Scientist: An arginine on one helix of RhaR, an HTH-type transcriptional activator from Bacteroidota, meets both the heavy and light chains of our starting antibody Fv.

The target sequence, possibly a single domain, is MSTGQLEIAENSPDKYLLEKMMKIVQLRYSDPLFNVSVFIEELGISRSLLHKKLQSLVGQSAGRFIRNYRLNKAKEIISIHPGMNISEVAYSVGFNDPKYFTRCFTKRYGVAPSVYSLNLHES

The starting Fv is VH: QVQLVQSGAEVKKPGASVKVSCKASGYNFTQPLLNWVRQATGQGLEWMGGMSPAESDTGYAQKFQGRVTMTTNTAISTAYMELSSLRSEDTAVYYCVRDPAVGELAAGGGNTQPWGQGTLVTVSS VL: QSVLTQPPSASGTPGQRVTISCSGSSSNIEDEYVSWYQQLPGTAPKLLIYSDNKRPSGVPDRFSGSKSGTSASLAIGGLQSEDEADYYCAADDFKIVPSEVFGGGTRLTVL

Folding the sequences together gives this model.
Amino acid sequence: MSTGQLEIAENSPDKYLLEKMMKIVQLRYSDPLFNVSVFIEELGISRSLLHKKLQSLVGQSAGRFIRNYRLNKAKEIISIHPGMNISEVAYSVGFNDPKYFTRCFTKRYGVAPSVYSLNLHES
Amino acid sequence: QVQLVQSGAEVKKPGASVKVSCKASGYNFTQPLLNWVRQATGQGLEWMGGMSPAESDTGYAQKFQGRVTMTTNTAISTAYMELSSLRSEDTAVYYCVRDPAVGELAAGGGNTQPWGQGTLVTVSS
Amino acid sequence: QSVLTQPPSASGTPGQRVTISCSGSSSNIEDEYVSWYQQLPGTAPKLLIYSDNKRPSGVPDRFSGSKSGTSASLAIGGLQSEDEADYYCAADDFKIVPSEVFGGGTRLTVL
């Protein structure tokens, strides 16, 4: 899970903030209206602080972090539900455009989601 | 060795159509995204659209909606871009480009030239 | 008019370090992966940098990419006469109906 990249001291304020960030993303990632603006609002911090903390802790912008979380969940769903069509996967993880989902998935993993699904099913 | 080899230069009259081919070799054609980019003489690069060959999905830049069609023949690892209702401002070099993957395909660094050689399309009366 | 903004020209002397900037927005450079391309006169572009800061095999380590907020940067150390070319940044833009956008290009002259 993407939360396994914690790089902070156990008792720091950064640990509390990271836990809150992860809880929000875990609860909201599948909602296509969840975005960086909503994430900031729910955290109660500035965009600049969120960016700085995410960059230092996991090396990603906030938007990329949310998108990569969604893509990792998509890989998991494809693995568990090999018969689920790619549009259903895209919607289930918070994308509202399956074509954009396919582009993002392919850029990140180097294979189209349908090919990824086929390769897992045949192995 | 990864290669994208495009069809030869074309001269067209205004109102005609052109279809440029792009034959891929040295990699699994169905896995990465493929894009079409054009460049008018002395100008910058302009994205026209992209495709996922495996899923036959296409996305076109708004400017080209209704005039461009991108297709594939996966049996021969070939992509096509067809542009209709040509005008003089469509005079450009047209490139097919394999998308640089962020993940597993790009990590090994096996592709140093993801661009085709380009196809000059000249539109003149 | 390009979505990503680059200076139209840059220059340096052999052995020096040159930096080329690329300014964008939260819908492209900040969240999407940045690539850099080199185009020698009369040739197709060549990939220099992908995934913000990674080099494909065969690209010397004197080329490096970096990114901060909505700006990306290409650095060329140990400048050589062969580096005289046009340089383009590129990224997806999720607001412009998922499409790739390019910078306007920077012509690098080696003095």
């Amino acid at each position: 899970m993407s939360t396994g990249q914690l790089e902070i001291a156990e008792n720091s304020p950064d640990k509390y903030l990271l836990e809150k960030m992860m809880k929000i993303v875990q609860l909201r990632y599948s909602d296509p209206l969840f975005n960086v603006s909503v994430f900031i609002e729910e955290l109660g911090i500035s965009r600049s602080l969120l960016h700085k903390k995410l960059q230092s802790l996991v090396g990603q912008s906030a938007g990329r972090f949310i998108r990569n979380y969604r893509l990792n969940k998509a890989k998991e769903i494809i693995s568990i539900h090999p018969g689920m069509n790619i549009s259903e996967v895209a919607y289930s993880v918070g994308f509202n455009d399956p074509k954009y989902f396919t582009r993002c998935f392919t850029k990140r993993y180097g294979v189209a989601p349908s090919v990824y699904s086929l390769n897992l099913h045949e192995s | 060795q990864v290669q994208l080899v495009q069809s030869g230069a074309e001269v067209k009259k205004p109102g005609a159509s052109v279809k440029v081919s792009c034959k891929a070799s040295g990699y699994n054609f169905t896995q990465p995204l493929l894009n079409w980019v054009r460049q008018a003489t002395g100008q910058g690069l302009e994205w026209m659209g992209g495709m996922s060959p495996a899923e036959s999905d296409t996305g076109y830049a708004q400017k080209f909606q209704g005039r461009v069609t991108m297709t594939t023949n996966t049996a021969i690892s070939t992509a096509y871009m067809e542009l209709s209702s040509l005008r003089s401002e469509d005079t450009a070099v047209y490139y097919c480009v394999r998308d640089p993957a962020v993940g597993e395909l790009a990590a090994g660094g096996g592709n140093t030239q993801p661009w085709g050689q380009g196809t000059l399309v000249t539109v003149s009366s | 008019q390009s979505v990503l903004t680059q200076p139209p020209s840059a220059s340096g002397t052999p052995g020096q370090r040159v930096t080329i900037s690329c300014s964008g927005s939260s819908s492209n450079i900040e969240d999407e992966y940045v690539s850099w391309y080199q185009q020698l006169p009369g040739t197709a572009p060549k990939l220099l940098i992908y995934s913000d800061n990674k080099r494909p095999s065969g690209v010397p380590d004197r080329f490096s990419g970096s990114k901060s907020g909505t700006s990306a940067s290409l650095a060329i150390g140990g400048l050589q006469s062969e580096d005289e070319a046009d340089y383009y940044c590129a990224a997806d833009d999720f607001k412009i109906v998922p499409s790739e956008v390019f910078g306007g290009g920077t012509r690098l002259t080696v003095l």

Colleague: That is target R103, with numbering sequential along each chain rather than by an antibody scheme. Every structure and binding change here comes from prediction, with nothing measured at the bench.

Scientist: The first round is heavy E55R, in CDR-H2. What happens?

Colleague: It brings a large predicted loss. The glutamate rests against target T102, A112, P113 and S114, hydrogen bonding to both the backbone and side chain of S114. With arginine, the model cannot place the antibody reliably. A longer, positive side chain that donates hydrogen bonds is probably a poor substitute for an acceptor.

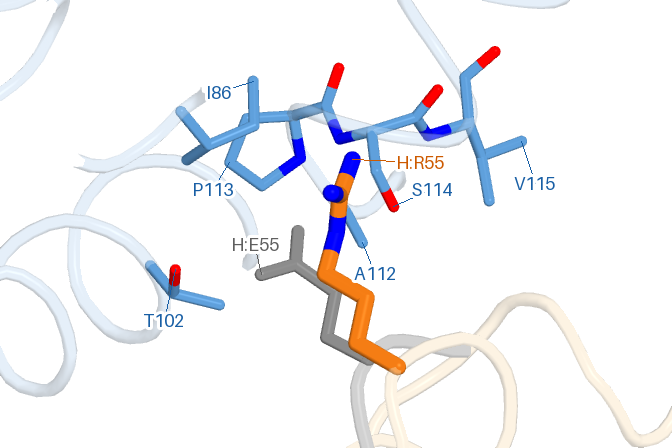
Heavy E55R laid onto the parent's pose near target T102, P113 and S114, with the old side chain gray, the new one orange and target residues blue. Throughout, dashed lines are the polar contacts of just the one model drawn; the text follows the consensus of the predictions, so the two can differ.

Scientist: What about light E32D, in CDR-L1?

Colleague: Predicted binding is sharply reduced. E32 forms a salt bridge with target R67, a hydrogen bond to Y100 and a backbone hydrogen bond to R64. The variant has no trustworthy pose to inspect, but aspartate keeps the charge while being one carbon shorter, so reach probably matters.

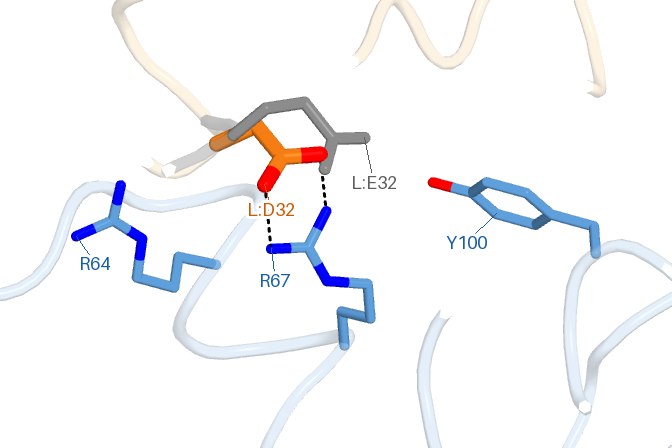
Light E32D with target R64, R67 and Y100.

Scientist: And heavy Q31W, in CDR-H1?

Colleague: It outperforms the parent sequence in silico. Glutamine lies against target V111 alone. Tryptophan covers both V111 and V115, and its backbone hydrogen bonds to that of A112. Heavy D57 also picks up a hydrogen bond to target T102. The broad ring plausibly suits the two nonpolar valines, and this variant becomes the parent sequence.

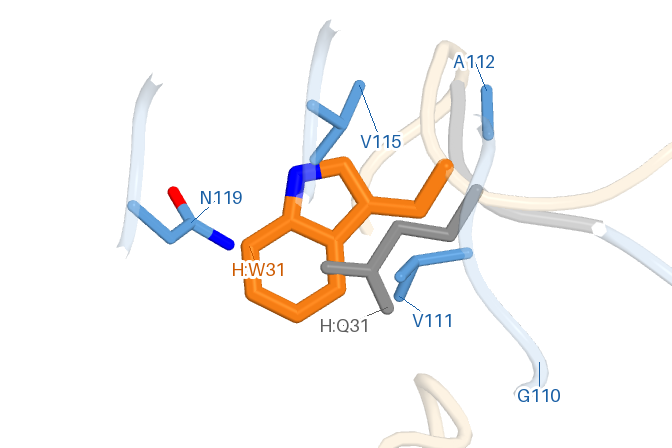
Heavy Q31W beside target V111, A112 and V115.

Scientist: How does light E30Y fare in CDR-L1?

Colleague: The result is a predicted loss. The glutamate has a salt bridge with target R47 and a backbone hydrogen bond to S61. Tyrosine instead hydrogen bonds to H51 and leans on H51 and S61. Those contacts apparently fail to make up for the charge pair.

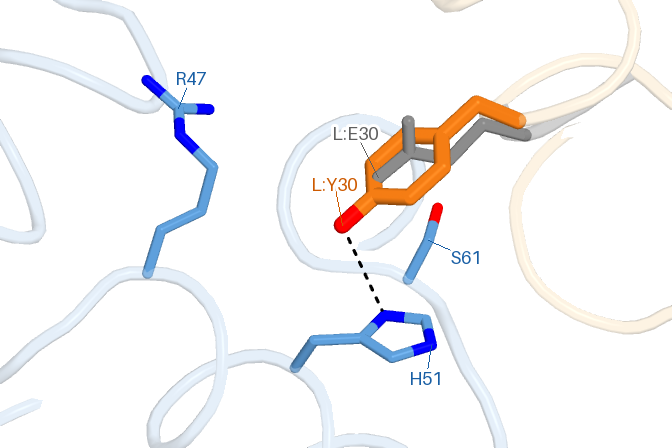
Light E30Y with target R47, H51 and S61.

Scientist: What does light E100W do in CDR-L3?

Colleague: It is predicted to destabilize the complex substantially. Both residues only graze target R103. Elsewhere, heavy D99 gains a salt bridge with R103, while heavy L33 loses its packing against target K107. The direct contacts don't explain so large a drop, though removing an acid near a basic surface may contribute.

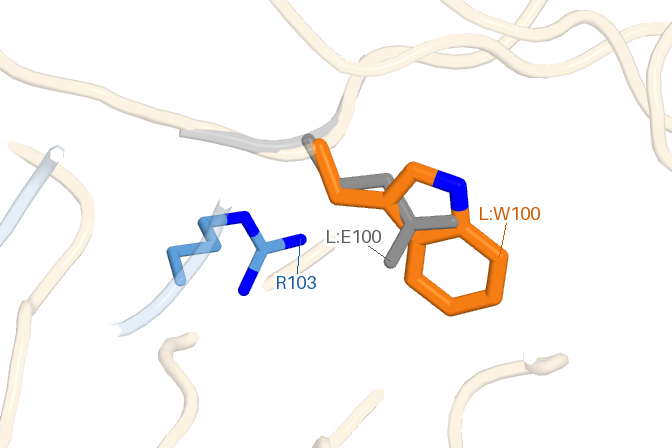
Light E100W near target R103.

Scientist: And light Y33F, back in CDR-L1?

Colleague: That underperforms in silico. Either ring sits against target R64, and the contact that disappears is on the other chain, a hydrogen bond from the heavy T58 backbone to target K99. The hydroxyl seems to matter, but the contacts don't show why.

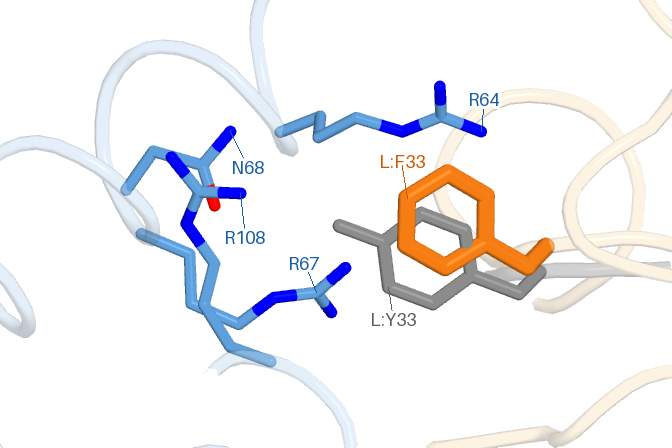
Light Y33F with target R64, R67, N68 and R108.

Scientist: What comes of heavy G103R, in CDR-H3?

Colleague: Predicted binding is essentially unchanged. Glycine brushes target R108, and arginine brushes R108 and Y109. The position seems peripheral enough to tolerate a long side chain without profiting from it, so the parent sequence keeps glycine.

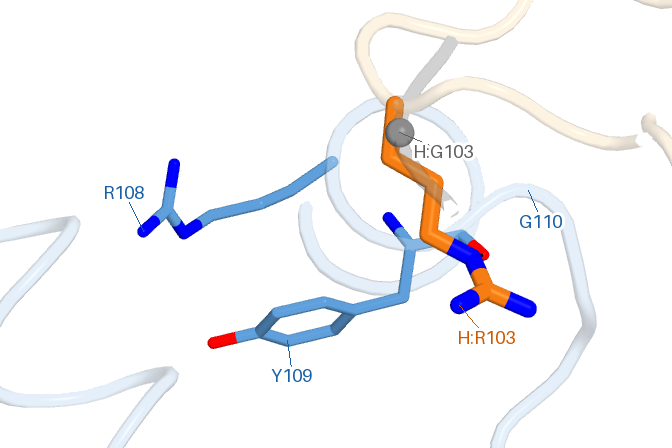
Heavy G103R near target R108, Y109 and G110.

Scientist: How about heavy L33A, in CDR-H1?

Colleague: There the predicted loss is large. Leucine nestles against target R103, T106 and K107, whereas alanine hardly reaches T106. The hydrogen bond from heavy N35 to R103 also goes, as does the salt bridge from heavy D99 to K107. Arginine and lysine have long nonpolar stems, and leucine probably holds these in position for their polar partners.

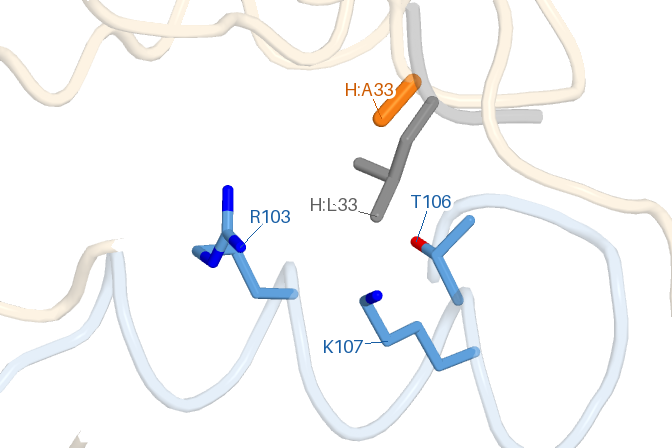
Heavy L33A with target R103, T106 and K107.

Scientist: What is the outcome for heavy E55F?

Colleague: It underperforms by a wide margin in silico, and no dependable pose emerges. Phenylalanine offers packing surface but cannot reproduce the glutamate's hydrogen bonds to target S114. As with arginine, bulk seems to be no replacement for the carboxylate.

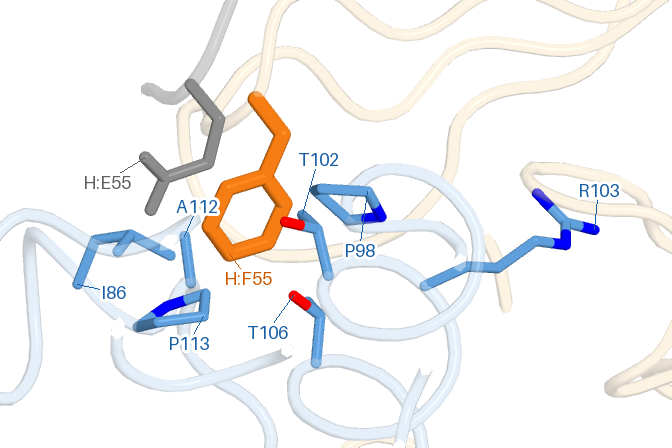
Heavy E55F laid onto the parent's pose near target I86, T102, A112 and P113.

Scientist: And heavy V102P, in CDR-H3?

Colleague: Predicted binding is reduced. In the parent sequence, valine contacts target K107 and R108, while proline shifts to Y109 and G110. Heavy W31 loses its backbone bond to target A112, and heavy D57 loses its contacts with target K99 and T102. Proline restricts the backbone and lacks an amide hydrogen, so it may reshape the loop and disturb how the heavy chain sits.

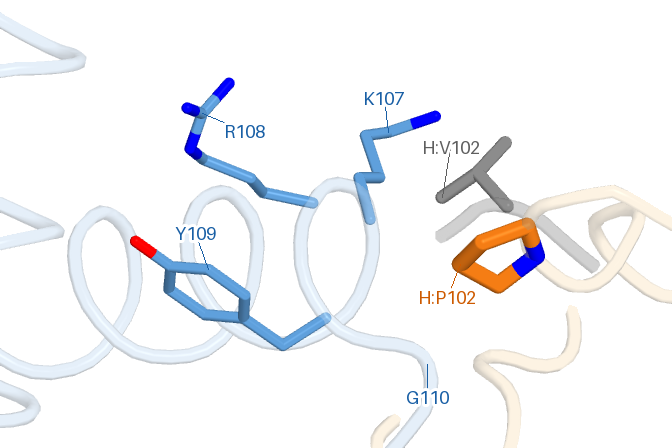
Heavy V102P with target K107, R108, Y109 and G110.

Scientist: What follows from heavy N35Y, in CDR-H1?

Colleague: The mutation is predicted to destabilize the complex severely. Asparagine hydrogen bonds to target R103, but tyrosine makes no lasting contact with the target. Heavy L33 also slips off target K107, heavy E55 off P113, and heavy D57 loses its bond to target T102. The ring is probably too large for this spot.

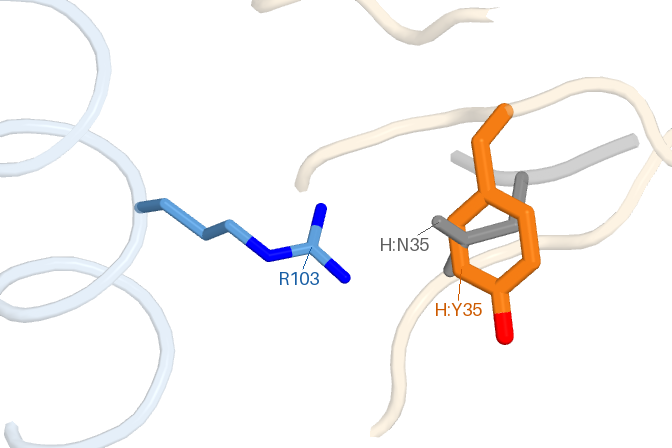
Heavy N35Y near target R103.

Scientist: How does heavy V102T compare?

Colleague: Predicted binding is improved, making this the new parent sequence. Valine's packing against target K107 and R108 gives way to only glancing contact with K107 and G110, so the contacts don't account for the gain. Threonine keeps valine's branched shape while adding a hydroxyl, which may suit a polar edge without constraining the loop as proline does.

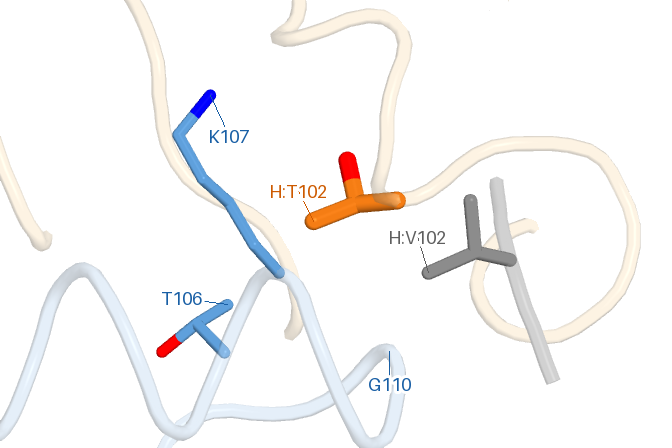
Heavy V102T, with the old binder laid onto the new pose, near target T106, K107 and G110.

Scientist: What about heavy E55N?

Colleague: That gives a steep predicted loss. Asparagine just skims target S114, giving up the glutamate's hydrogen bonds and its packing against target T102, A112 and P113. Heavy D57 also comes away from target K99. Taken with arginine and phenylalanine, this suggests the site needs glutamate's combination of length and negatively charged acceptors.

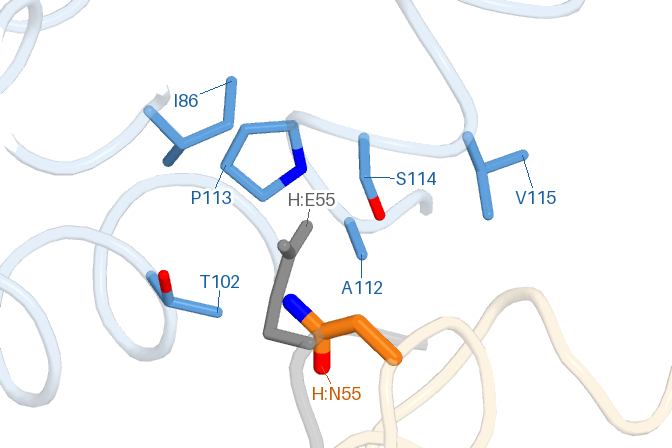
Heavy E55N with target T102, A112, P113 and S114.

Scientist: And heavy T102K?

Colleague: Predicted binding is greatly reduced. Threonine lightly touches target K107 and G110, and lysine lightly touches R108, Y109 and G110, which explains little. Repulsion from the basic target residues is plausible, although arginine is tolerated next door at heavy position 103, so any such effect would be local.

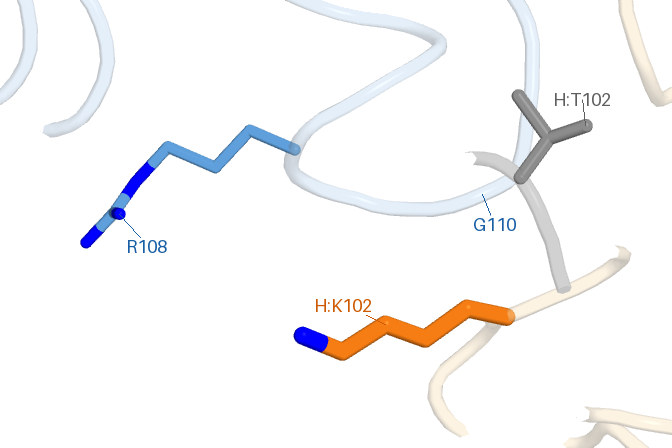
Heavy T102K, with the old binder laid onto the new pose, near target R108 and G110.

Scientist: Which design comes out best overall?

Colleague: The one carrying heavy Q31W and V102T with the light chain unaltered. It far outperforms the start in silico, and its interface is modelled with confidence.

Its sequence is VH: QVQLVQSGAEVKKPGASVKVSCKASGYNFTWPLLNWVRQATGQGLEWMGGMSPAESDTGYAQKFQGRVTMTTNTAISTAYMELSSLRSEDTAVYYCVRDPATGELAAGGGNTQPWGQGTLVTVSS VL: QSVLTQPPSASGTPGQRVTISCSGSSSNIEDEYVSWYQQLPGTAPKLLIYSDNKRPSGVPDRFSGSKSGTSASLAIGGLQSEDEADYYCAADDFKIVPSEVFGGGTRLTVL

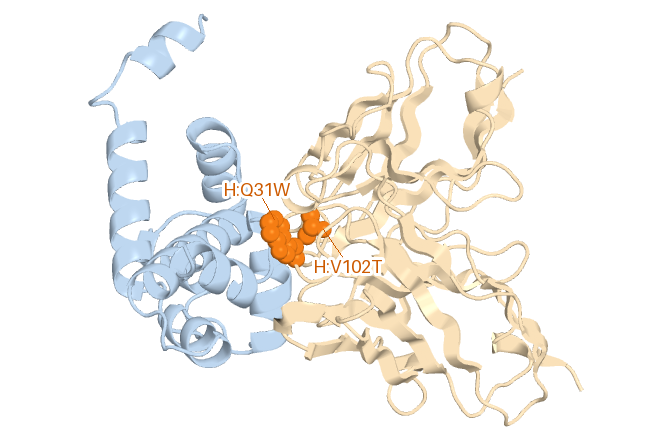
The whole final complex, with the target pale blue, the binder pale orange and the side chains that differ from the start as orange spheres.

Scientist: So what does this target want from a binder?

Colleague: The predictions favor well-placed acids against its basic surface, with glutamates at light 30 and 32 meeting target R47 and R67. Light D52 pairs with target R64, light D92 with R103 and K107, and heavy D99 with K107, though those aspartates go untested. They also favor keeping light E100 and Y33, for less obvious reasons.

On the heavy chain, the predictions favor glutamate at 55 to bond with target S114, and leucine at 33 with a compact asparagine at 35 around target R103. A broad aromatic at heavy 31 suits target V111 and V115, and a small, polar threonine does best at heavy 102. They argue against shortening or replacing the key glutamates, trimming heavy 33, crowding heavy 35, or putting proline or lysine at heavy 102.